Researcher: The target is Cysteine-rich DPF motif domain-containing protein 1: MEDRKNTEKTTFKCSLCDFTSRYDYYGRNPPFSKSIVLLEDAYLIQDPFSPTQSHLTIGSNCTLCSADVCVGQNCSIFYTKRFCIPCVKKNITEFPDEIKTELNKR

The starting antibody Fv, numbered sequentially along each chain, is: VH: QVQLQESGPGLVKPSQTLSLTCSFSGFPPTEKMYERGWIRQPSGKGLEWLAHINSYDRKDYNPSLKSRLTISKDTSKNQVSLKITSVTAADTAVYFCAHGRILRGGFGYWGQGTLVTVSS VL: DIQMTQSTSSLSASVGDRVTITCRASQSIVGFLNWYQQKPGKAVKLLIYYASKLYSGVPSRFSGSGSGTDYTLTISSLQQEDFATYFCQQDFSKAWTFGQGTKLEIK

A model of the two together, with the target as the first chain:
């Protein structure tokens, strides 16, 4: 019971694409990073090429709809906070022009 | 003109459910990224955030009160409501509704508040 | 929960004074700190958001600063209408919390 269910508790799945990954930490104050405090709760995984103190952000929650979204360019964008691409597109007039330009490049 | 107006019962008996409604008017119809919420203030005391709901129905609750709180919105009436179950005298306070823009932070608009007294 | 502490509950000052109100968080809030003004019989007003950004329509004599756990609100030259209670509030965590307030009184 314990060993099999722990794997499901630590699995991140993007709501917008096929990305699925285990994560080592979810939150803002990772215990393995010295004085780093993230701007938002995020899913972190240990960098497979730098195993000790290095972790990568793999996803977060959309500020508007709460959906779990990966950091991929087609799934989310960061502007002060992370937003899923569908929410940004639906509300594009509320974002500054730099974000509109960035979306057009993607 | 932007207006926020709280509506509540004034007096509620212990163990009952307190229901509050806030009406929002005068906001641009193009503003679609906002949060609306409730804050209370007991007499002579500080402010306590209770809950908020965003324009996409995401809800967040004060964790110390979460089991007793329900926030909801009625978009067609531009209203946000809060229910607090199993009230006690500790729930006596002035209740404020508020509105904020998600990309800016903070609550830029507040109602005048409505007093709710919990008494037998 | 992140506790917000305003160590001074009451402060006396005269018109024209420079006034500083402090706020401390129990952990770093990375600048996600707002300041509000409350007067009896009036709607609460947002003064400063994100630690230092002046809200629209707020007089420029108000300013905010700070980082990490320590934040300040400064009124550069106190006016008669500035006598009020001031609250800090963090919106870094999902559980938003306010400081206890600092009442600014005439004298």
């Amino acid at each position: 019971m314990e060993d099999r269910k722990n794997t499901e508790k630590t699995t991140f799945k993007c709501s917008l694409c096929d990305f699925t990954s285990r994560y080592d930490y979810y939150g803002r104050n990772p215990p393995f990073s010295k004085s780093i405090v993230l701007l938002e709760d995020a899913y972190l995984i240990q960098d497979p090429f730098s195993p000790t103190q290095s972790h990568l952000t793999i996803g977060s929650n959309c500020t508007l709809c709460s959906a779990d979204v990966c950091v991929g360019q087609n799934c989310s964008i960061f502007y002060t906070k992370r937003f899923c691409i569908p929410c940004v597109k639906k509300n594009i007039t509320e974002f500054p022009d730099e974000i509109k330009t960035e979306l057009n490049k993607r | 003109q932007v207006q926020l107006q709280e509506s509540g019962p004034g007096l509620v008996k212990p163990s009952q459910t307190l229901s509050l409604t806030c009406s929002f008017s005068g906001f641009p119809p193009t503003e679609k990224m906002y949060e609306r919420g409730w804050i209370r203030q007991p007499s002579g005391k500080g402010l306590e955030w209770l809950a908020h709901i965003n324009s996409y129905d995401r809800k967040d609750y004060n964790p110390s009160l979460k089991s007793r709180l329900t926030i909801s919105k009625d978009t067609s009436k531009n209203q946000v409501s809060l229910k607090i179950t199993s009230v006690t005298a500790a729930d006596t306070a002035v209740y404020f509704c508020a509105h904020g823009r998600i990309l800016r932070g903070g609550f830029g608009y507040w109602g005048q508040g409505t007093l709710v007294t919990v008494s037998s | 929960d992140i506790q917000m502490t305003q160590s001074t509950s009451s402060l006396s000052a005269s018109v024209g004074d420079r006034v500083t109100i402090t706020c401390r968080a129990s952990q770093s809030i990375v600048g996600f700190l707002n300041w509000y003004q409350q007067k009896p019989g009036k709607a609460v007003k947002l003064l400063i958001y994100y630690a230092s950004k002046l809200y629209s329509g707020v007089p420029s004599r108000f300013s905010g600063s700070g980082s990490g756990t320590d934040y300040t609100l400064t009124i550069s030259s106190l006016q008669q209408e500035d006598f009020a209670t001031y609250f800090c509030q963090q919106d870094f965590s999902k559980a938003w919390t306010f400081g206890q307030g600092t009442k600014l009184e005439i004298k």

Modeller: All structures and outcomes here are computed predictions, with no experimental check.

Researcher: What do VH Y56N and R58W do?

Modeller: The mutant is predicted to bind worse. VH Asn56 still touches target Leu64 but loses the tyrosine's packing and hydrogen bond with Asn91. VH Trp58 engages target Ser66, replacing the arginine's bond to the Thr63 backbone. Either swap could be responsible.

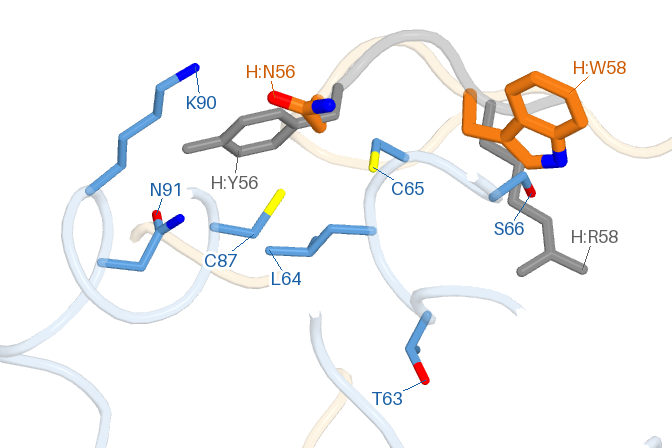
VH Y56N and R58W near target Thr63, Leu64, Ser66 and Asn91, with old side chains gray, new ones orange and target residues blue. The close-ups each come from a single predicted structure, whose polar contacts are dashed; a bond that most other predictions lack is treated as absent in the text.

Researcher: And VH N54D with VL F92V?

Modeller: The modelled interaction gets much weaker. In the parent sequence, VH Asn54 hydrogen-bonds to the target's Leu64 backbone, and VL Phe92 lies against target Arg28, Val37 and Leu39. The mutant cannot be placed reliably, so its contacts are unknown.

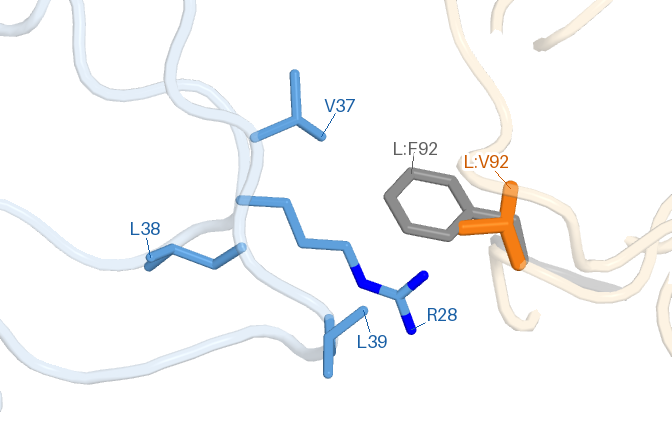
VL F92V, overlaid on the parent's pose, beside target Arg28, Val37 and Leu39.

Researcher: What about VH N54F with VL V30Y?

Modeller: This is expected to be a far weaker binder, with no dependable pose. Phenylalanine cannot make VH Asn54's side-chain hydrogen bond, and tyrosine may crowd target Val37 and Leu39, where VL Val30 rests.

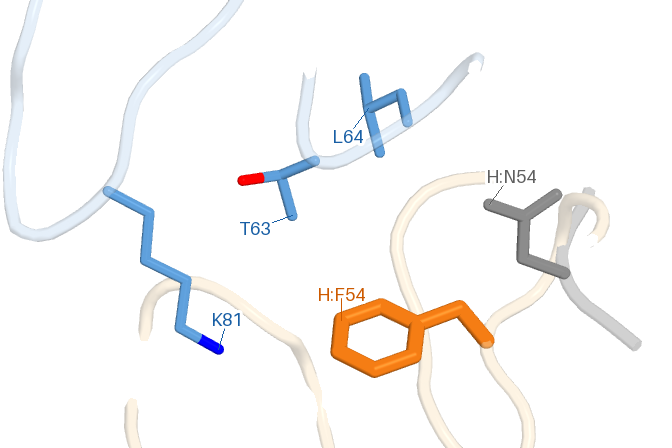
VH N54F beside target Thr63, Leu64 and Lys81.

Researcher: How does VH L103N fare?

Modeller: It is predicted to destabilize the complex severely. VH Leu103, in CDR-H3, sits against target Tyr79, Phe83 and Phe95. The mutant's placement is uncertain, but a polar amide probably suits that aromatic patch poorly.

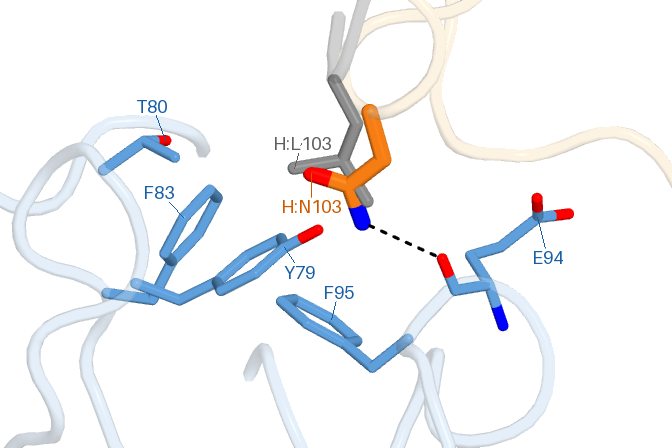
VH L103N among target Tyr79, Phe83 and Phe95.

Researcher: And VH N54R with S55K?

Modeller: The predicted effect is strongly negative, and no reliable arrangement emerges. Two long, positive side chains may fit badly where VH Asn54 bonds to target Leu64 and VH Ser55 just grazes it.

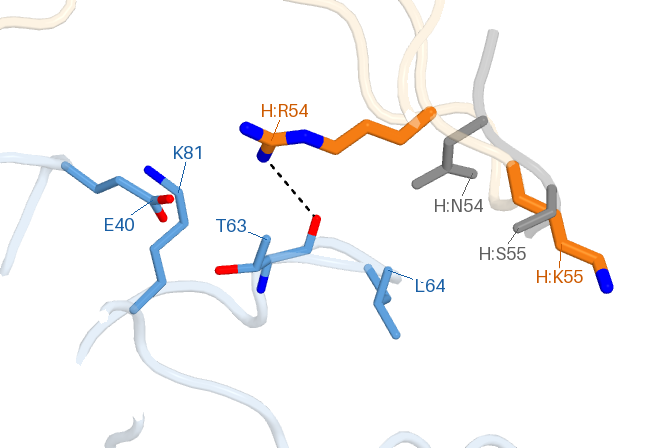
VH N54R and S55K near target Glu40, Thr63, Leu64 and Lys81.

Researcher: What happens with VL F92H?

Modeller: It is predicted to bind better and becomes the parent sequence. Histidine keeps the packing and backbone hydrogen bond with target Arg28, gives up packing against Val37 and Leu39, and adds a hydrogen bond to the Leu38 backbone. A compact polar ring seems to suit this spot.

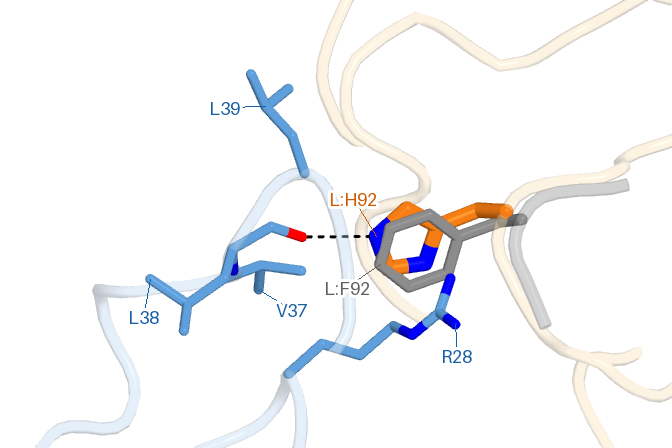
VL F92H beside target Arg28, Val37, Leu38 and Leu39.

Researcher: From there, what do VH M33W and N54F do?

Modeller: The modelled interaction weakens sharply, leaving the pose unresolved. VH Met33 nestles among target Leu64, Phe83, Asn91, Glu94 and Phe95, where tryptophan may be too bulky, though losing VH Asn54's bond could be enough.

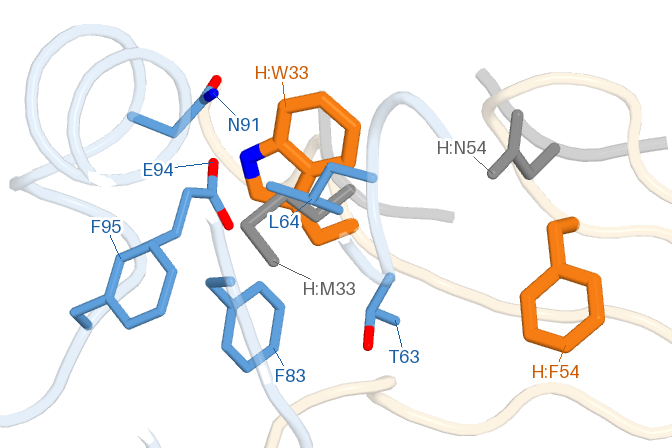
VH M33W and N54F near target Leu64, Phe83, Asn91, Glu94 and Phe95.

Researcher: And VH M33I with VL F32G?

Modeller: That mutant is predicted to bind much worse. VH Ile33 keeps most of methionine's contacts but misses target Phe83, while VL Gly32 loses the ring's packing against target Leu39 and Lys81. VL His92 also loses its packing with target Arg28 and its Leu38 bond. A new bond from VH Arg58 to the target's Cys62 backbone apparently cannot compensate.

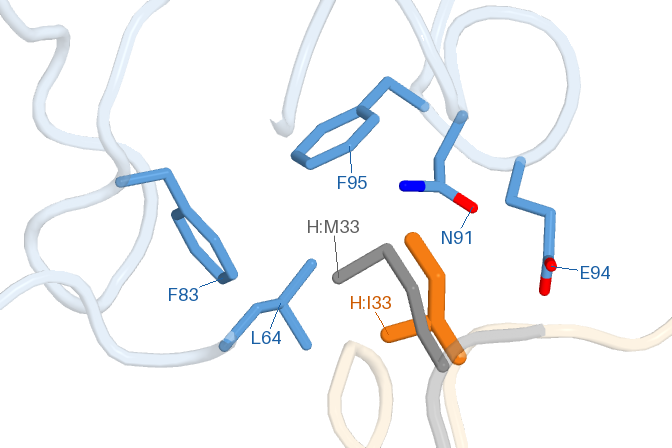
VH M33I among target Leu64, Phe83, Asn91, Glu94 and Phe95.

Researcher: What about VH R58V with R104Q?

Modeller: The predicted effect is positive, and both swaps join the parent sequence. VH Arg58 by now only brushes the target, whereas valine settles against its Cys65 and Ser66. Neither residue at VH 104 makes steady contact. The new packing or the reduced positive charge might help, but the swaps cannot be separated.

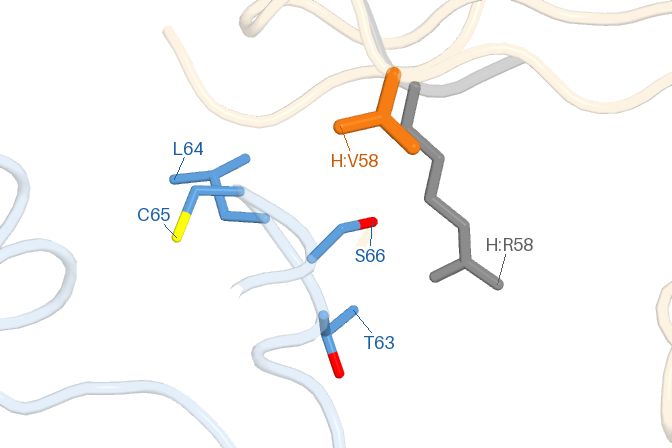
VH R58V beside target Thr63, Leu64, Cys65 and Ser66.

Researcher: How do VH E31I and L103F fare?

Modeller: A much weaker binder is expected. VH Ile31 leans on target Glu94, which the glutamate hardly reaches, and VH Phe103 keeps leucine's aromatic partners while adding target Pro96. These contacts do not explain the loss.

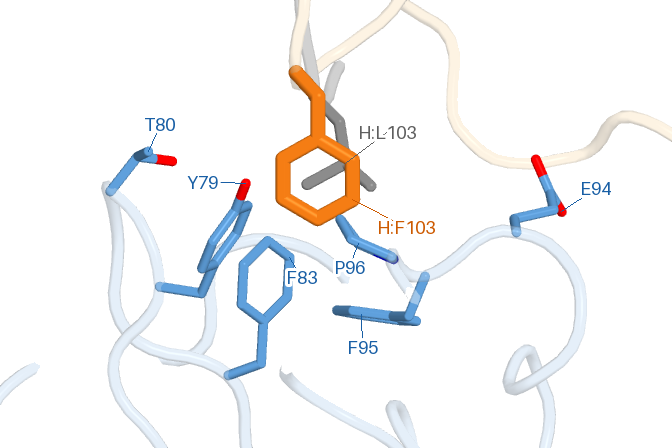
VH L103F among target Tyr79, Phe83, Phe95 and Pro96.

Researcher: And VH N54Y with VL H92Y?

Modeller: Together they are predicted to destabilize the complex greatly, and no trustworthy pose results. VH Asn54 and VL His92 bond to the target backbone at Leu64 and Leu38 respectively, and tyrosines may be too long to reproduce that geometry.

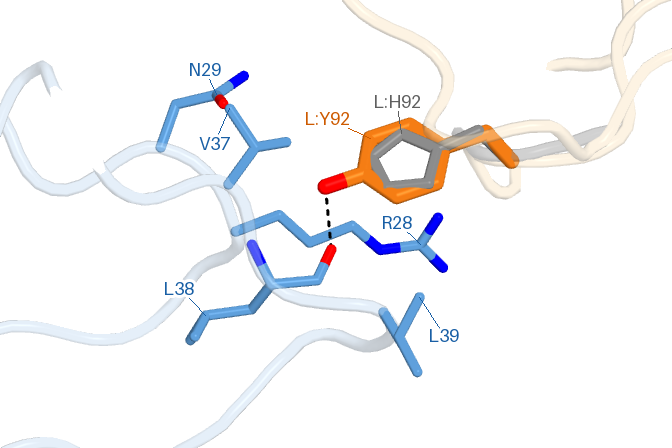
VL H92Y near target Arg28, Val37, Leu38 and Leu39.

Researcher: What does VL S93F do?

Modeller: Predicted binding is about the same, so the parent sequence stays. Serine only skims target Arg28, while phenylalanine covers Arg28 and Val37. VH Ile102 gains a backbone hydrogen bond with target Lys81, and VL His92 gains a bond to target Arg28 and packing against Leu39. The extra contacts bring no clear benefit.

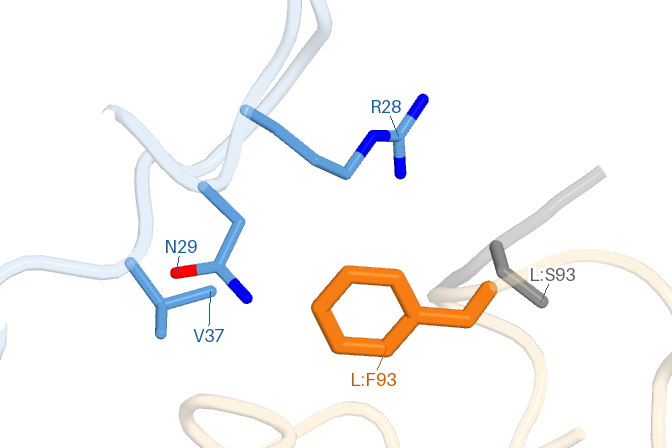
VL S93F beside target Arg28, Asn29 and Val37.

Researcher: And VL H92W?

Modeller: The modelled interaction gets weaker. Tryptophan keeps histidine's contacts and adds target Asn29 and Val37, but VL Gln27 loses its hydrogen bond to that Asn29, and VH Val58 comes away from target Ser66. The larger ring may disturb the surrounding fit.

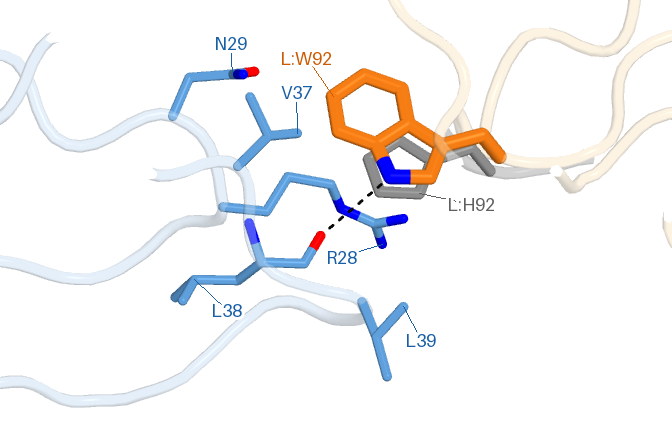
VL H92W near target Arg28, Asn29, Val37 and Leu38.

Researcher: What about VH Y56E with VL V30L?

Modeller: The predicted effect is roughly neutral, and neither is kept. VH Glu56 stays against target Leu64 and trades the Asn91 hydrogen bond for a salt bridge with Lys90. VL Leu30 adds target Leu38 to valine's contacts, and VH Arg101 gains a salt bridge with target Glu94. Gains and losses may cancel.

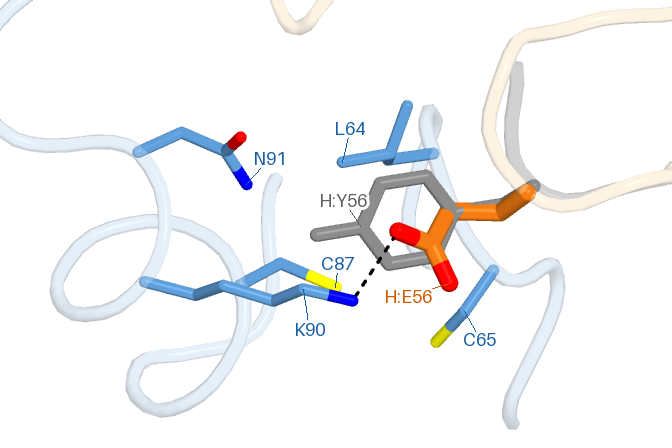
VH Y56E beside target Leu64, Lys90 and Asn91.

Researcher: How does VH I102R fare?

Modeller: It is predicted to bind far worse and has no well-defined placement. VH Ile102 rests on target Phe83, a nonpolar surface that probably accommodates a long, charged side chain poorly.

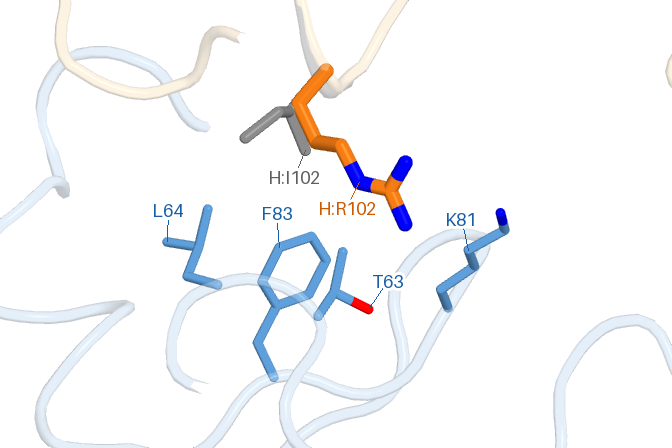
VH I102R near target Leu64, Lys81 and Phe83.

Researcher: And VH Q104E with VL S93F?

Modeller: The pair is predicted to stabilize the complex, and both enter the parent sequence. Unlike the glutamine, VH Glu104 makes a backbone hydrogen bond with target Lys81. VL Phe93 covers target Arg28, Asn29 and Val37, and the extra VH Ile102 and VL His92 contacts return, though VL Ser28 loses its packing against target Val37. Since VL S93F alone is neutral, the glutamate appears to matter, at least in this pairing, perhaps through attraction to the lysine.

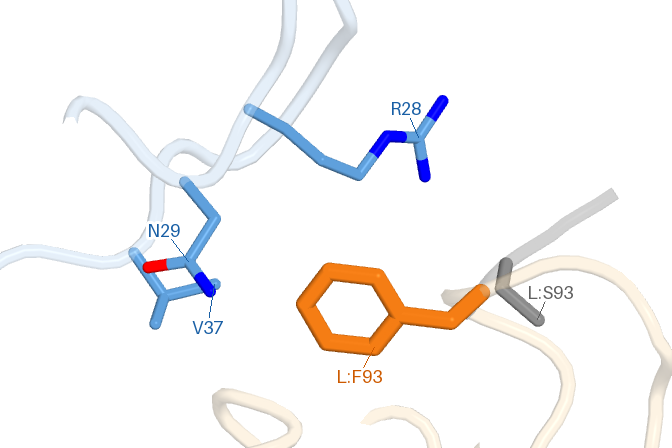
VL S93F against target Arg28, Asn29 and Val37.

Researcher: What do VL S28F and F32E do?

Modeller: The mutant is expected to be a weaker binder. VL Phe28 finds no steady partner where serine grazes target Val37. VL Glu32 exchanges packing against target Leu39 for a salt bridge with Arg28. Meanwhile, VL His92 loses its contacts with target Leu38 and Leu39, and VH Glu104 its bond to target Lys81. Those losses probably outweigh the bridge.

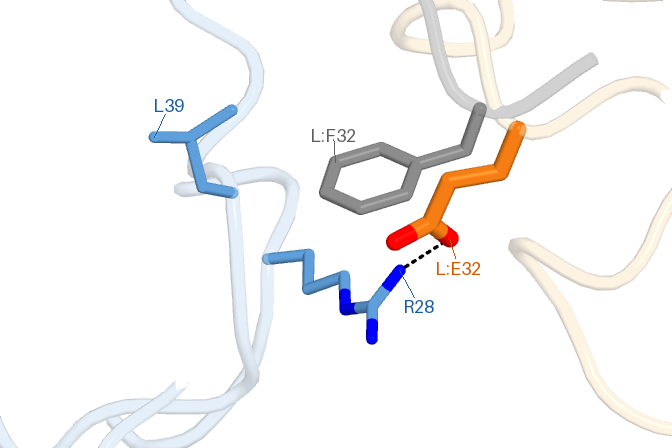
VL F32E beside target Arg28 and Leu39.

Researcher: Which design comes out best overall?

Modeller: The one carrying VH R58V and R104E with VL F92H and S93F, which is predicted to bind far better than the start: VH: QVQLQESGPGLVKPSQTLSLTCSFSGFPPTEKMYERGWIRQPSGKGLEWLAHINSYDVKDYNPSLKSRLTISKDTSKNQVSLKITSVTAADTAVYFCAHGRILEGGFGYWGQGTLVTVSS VL: DIQMTQSTSSLSASVGDRVTITCRASQSIVGFLNWYQQKPGKAVKLLIYYASKLYSGVPSRFSGSGSGTDYTLTISSLQQEDFATYFCQQDHFKAWTFGQGTKLEIK

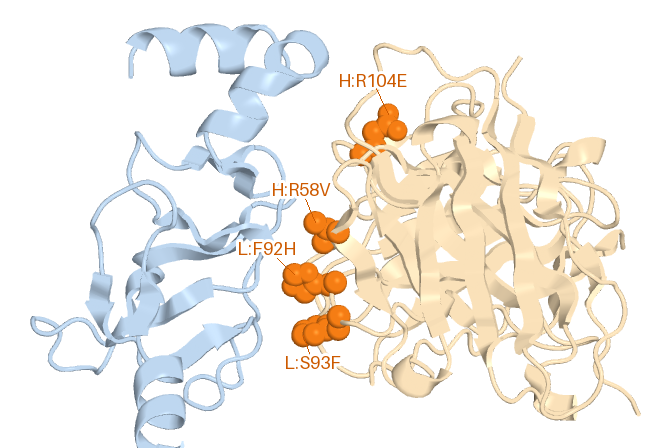
The whole final complex, with the target pale blue, the binder pale orange and side chains that differ from the start as orange spheres.

Researcher: What does this target want from a binder?

Modeller: The predictions favor medium-sized nonpolar side chains around target Tyr79, Phe83 and Phe95: VH Ile102, VH Leu103 and probably VH Met33. They also favor keeping VH Asn54 bonded to the target's Leu64 backbone. Every mutant replacing it is predicted to bind far worse, although each carries a second swap. Nearby, VH Val58 fits, and VH 56 takes tyrosine or, alongside VL Leu30, glutamate.

Along the target's Arg28 and Val37 to Leu39, the predictions favor compact, polar VL His92, with nonpolar side chains at VL 30 and 32. VL Phe93 is favored when paired with VH Glu104 near target Lys81.

They argue against arginine at VH 102, asparagine at VH 103, tryptophan at VL 92 and, less certainly, enlarging VH Leu103 or removing the VL Phe32 ring. Extra contacts alone do not ensure stronger predicted binding.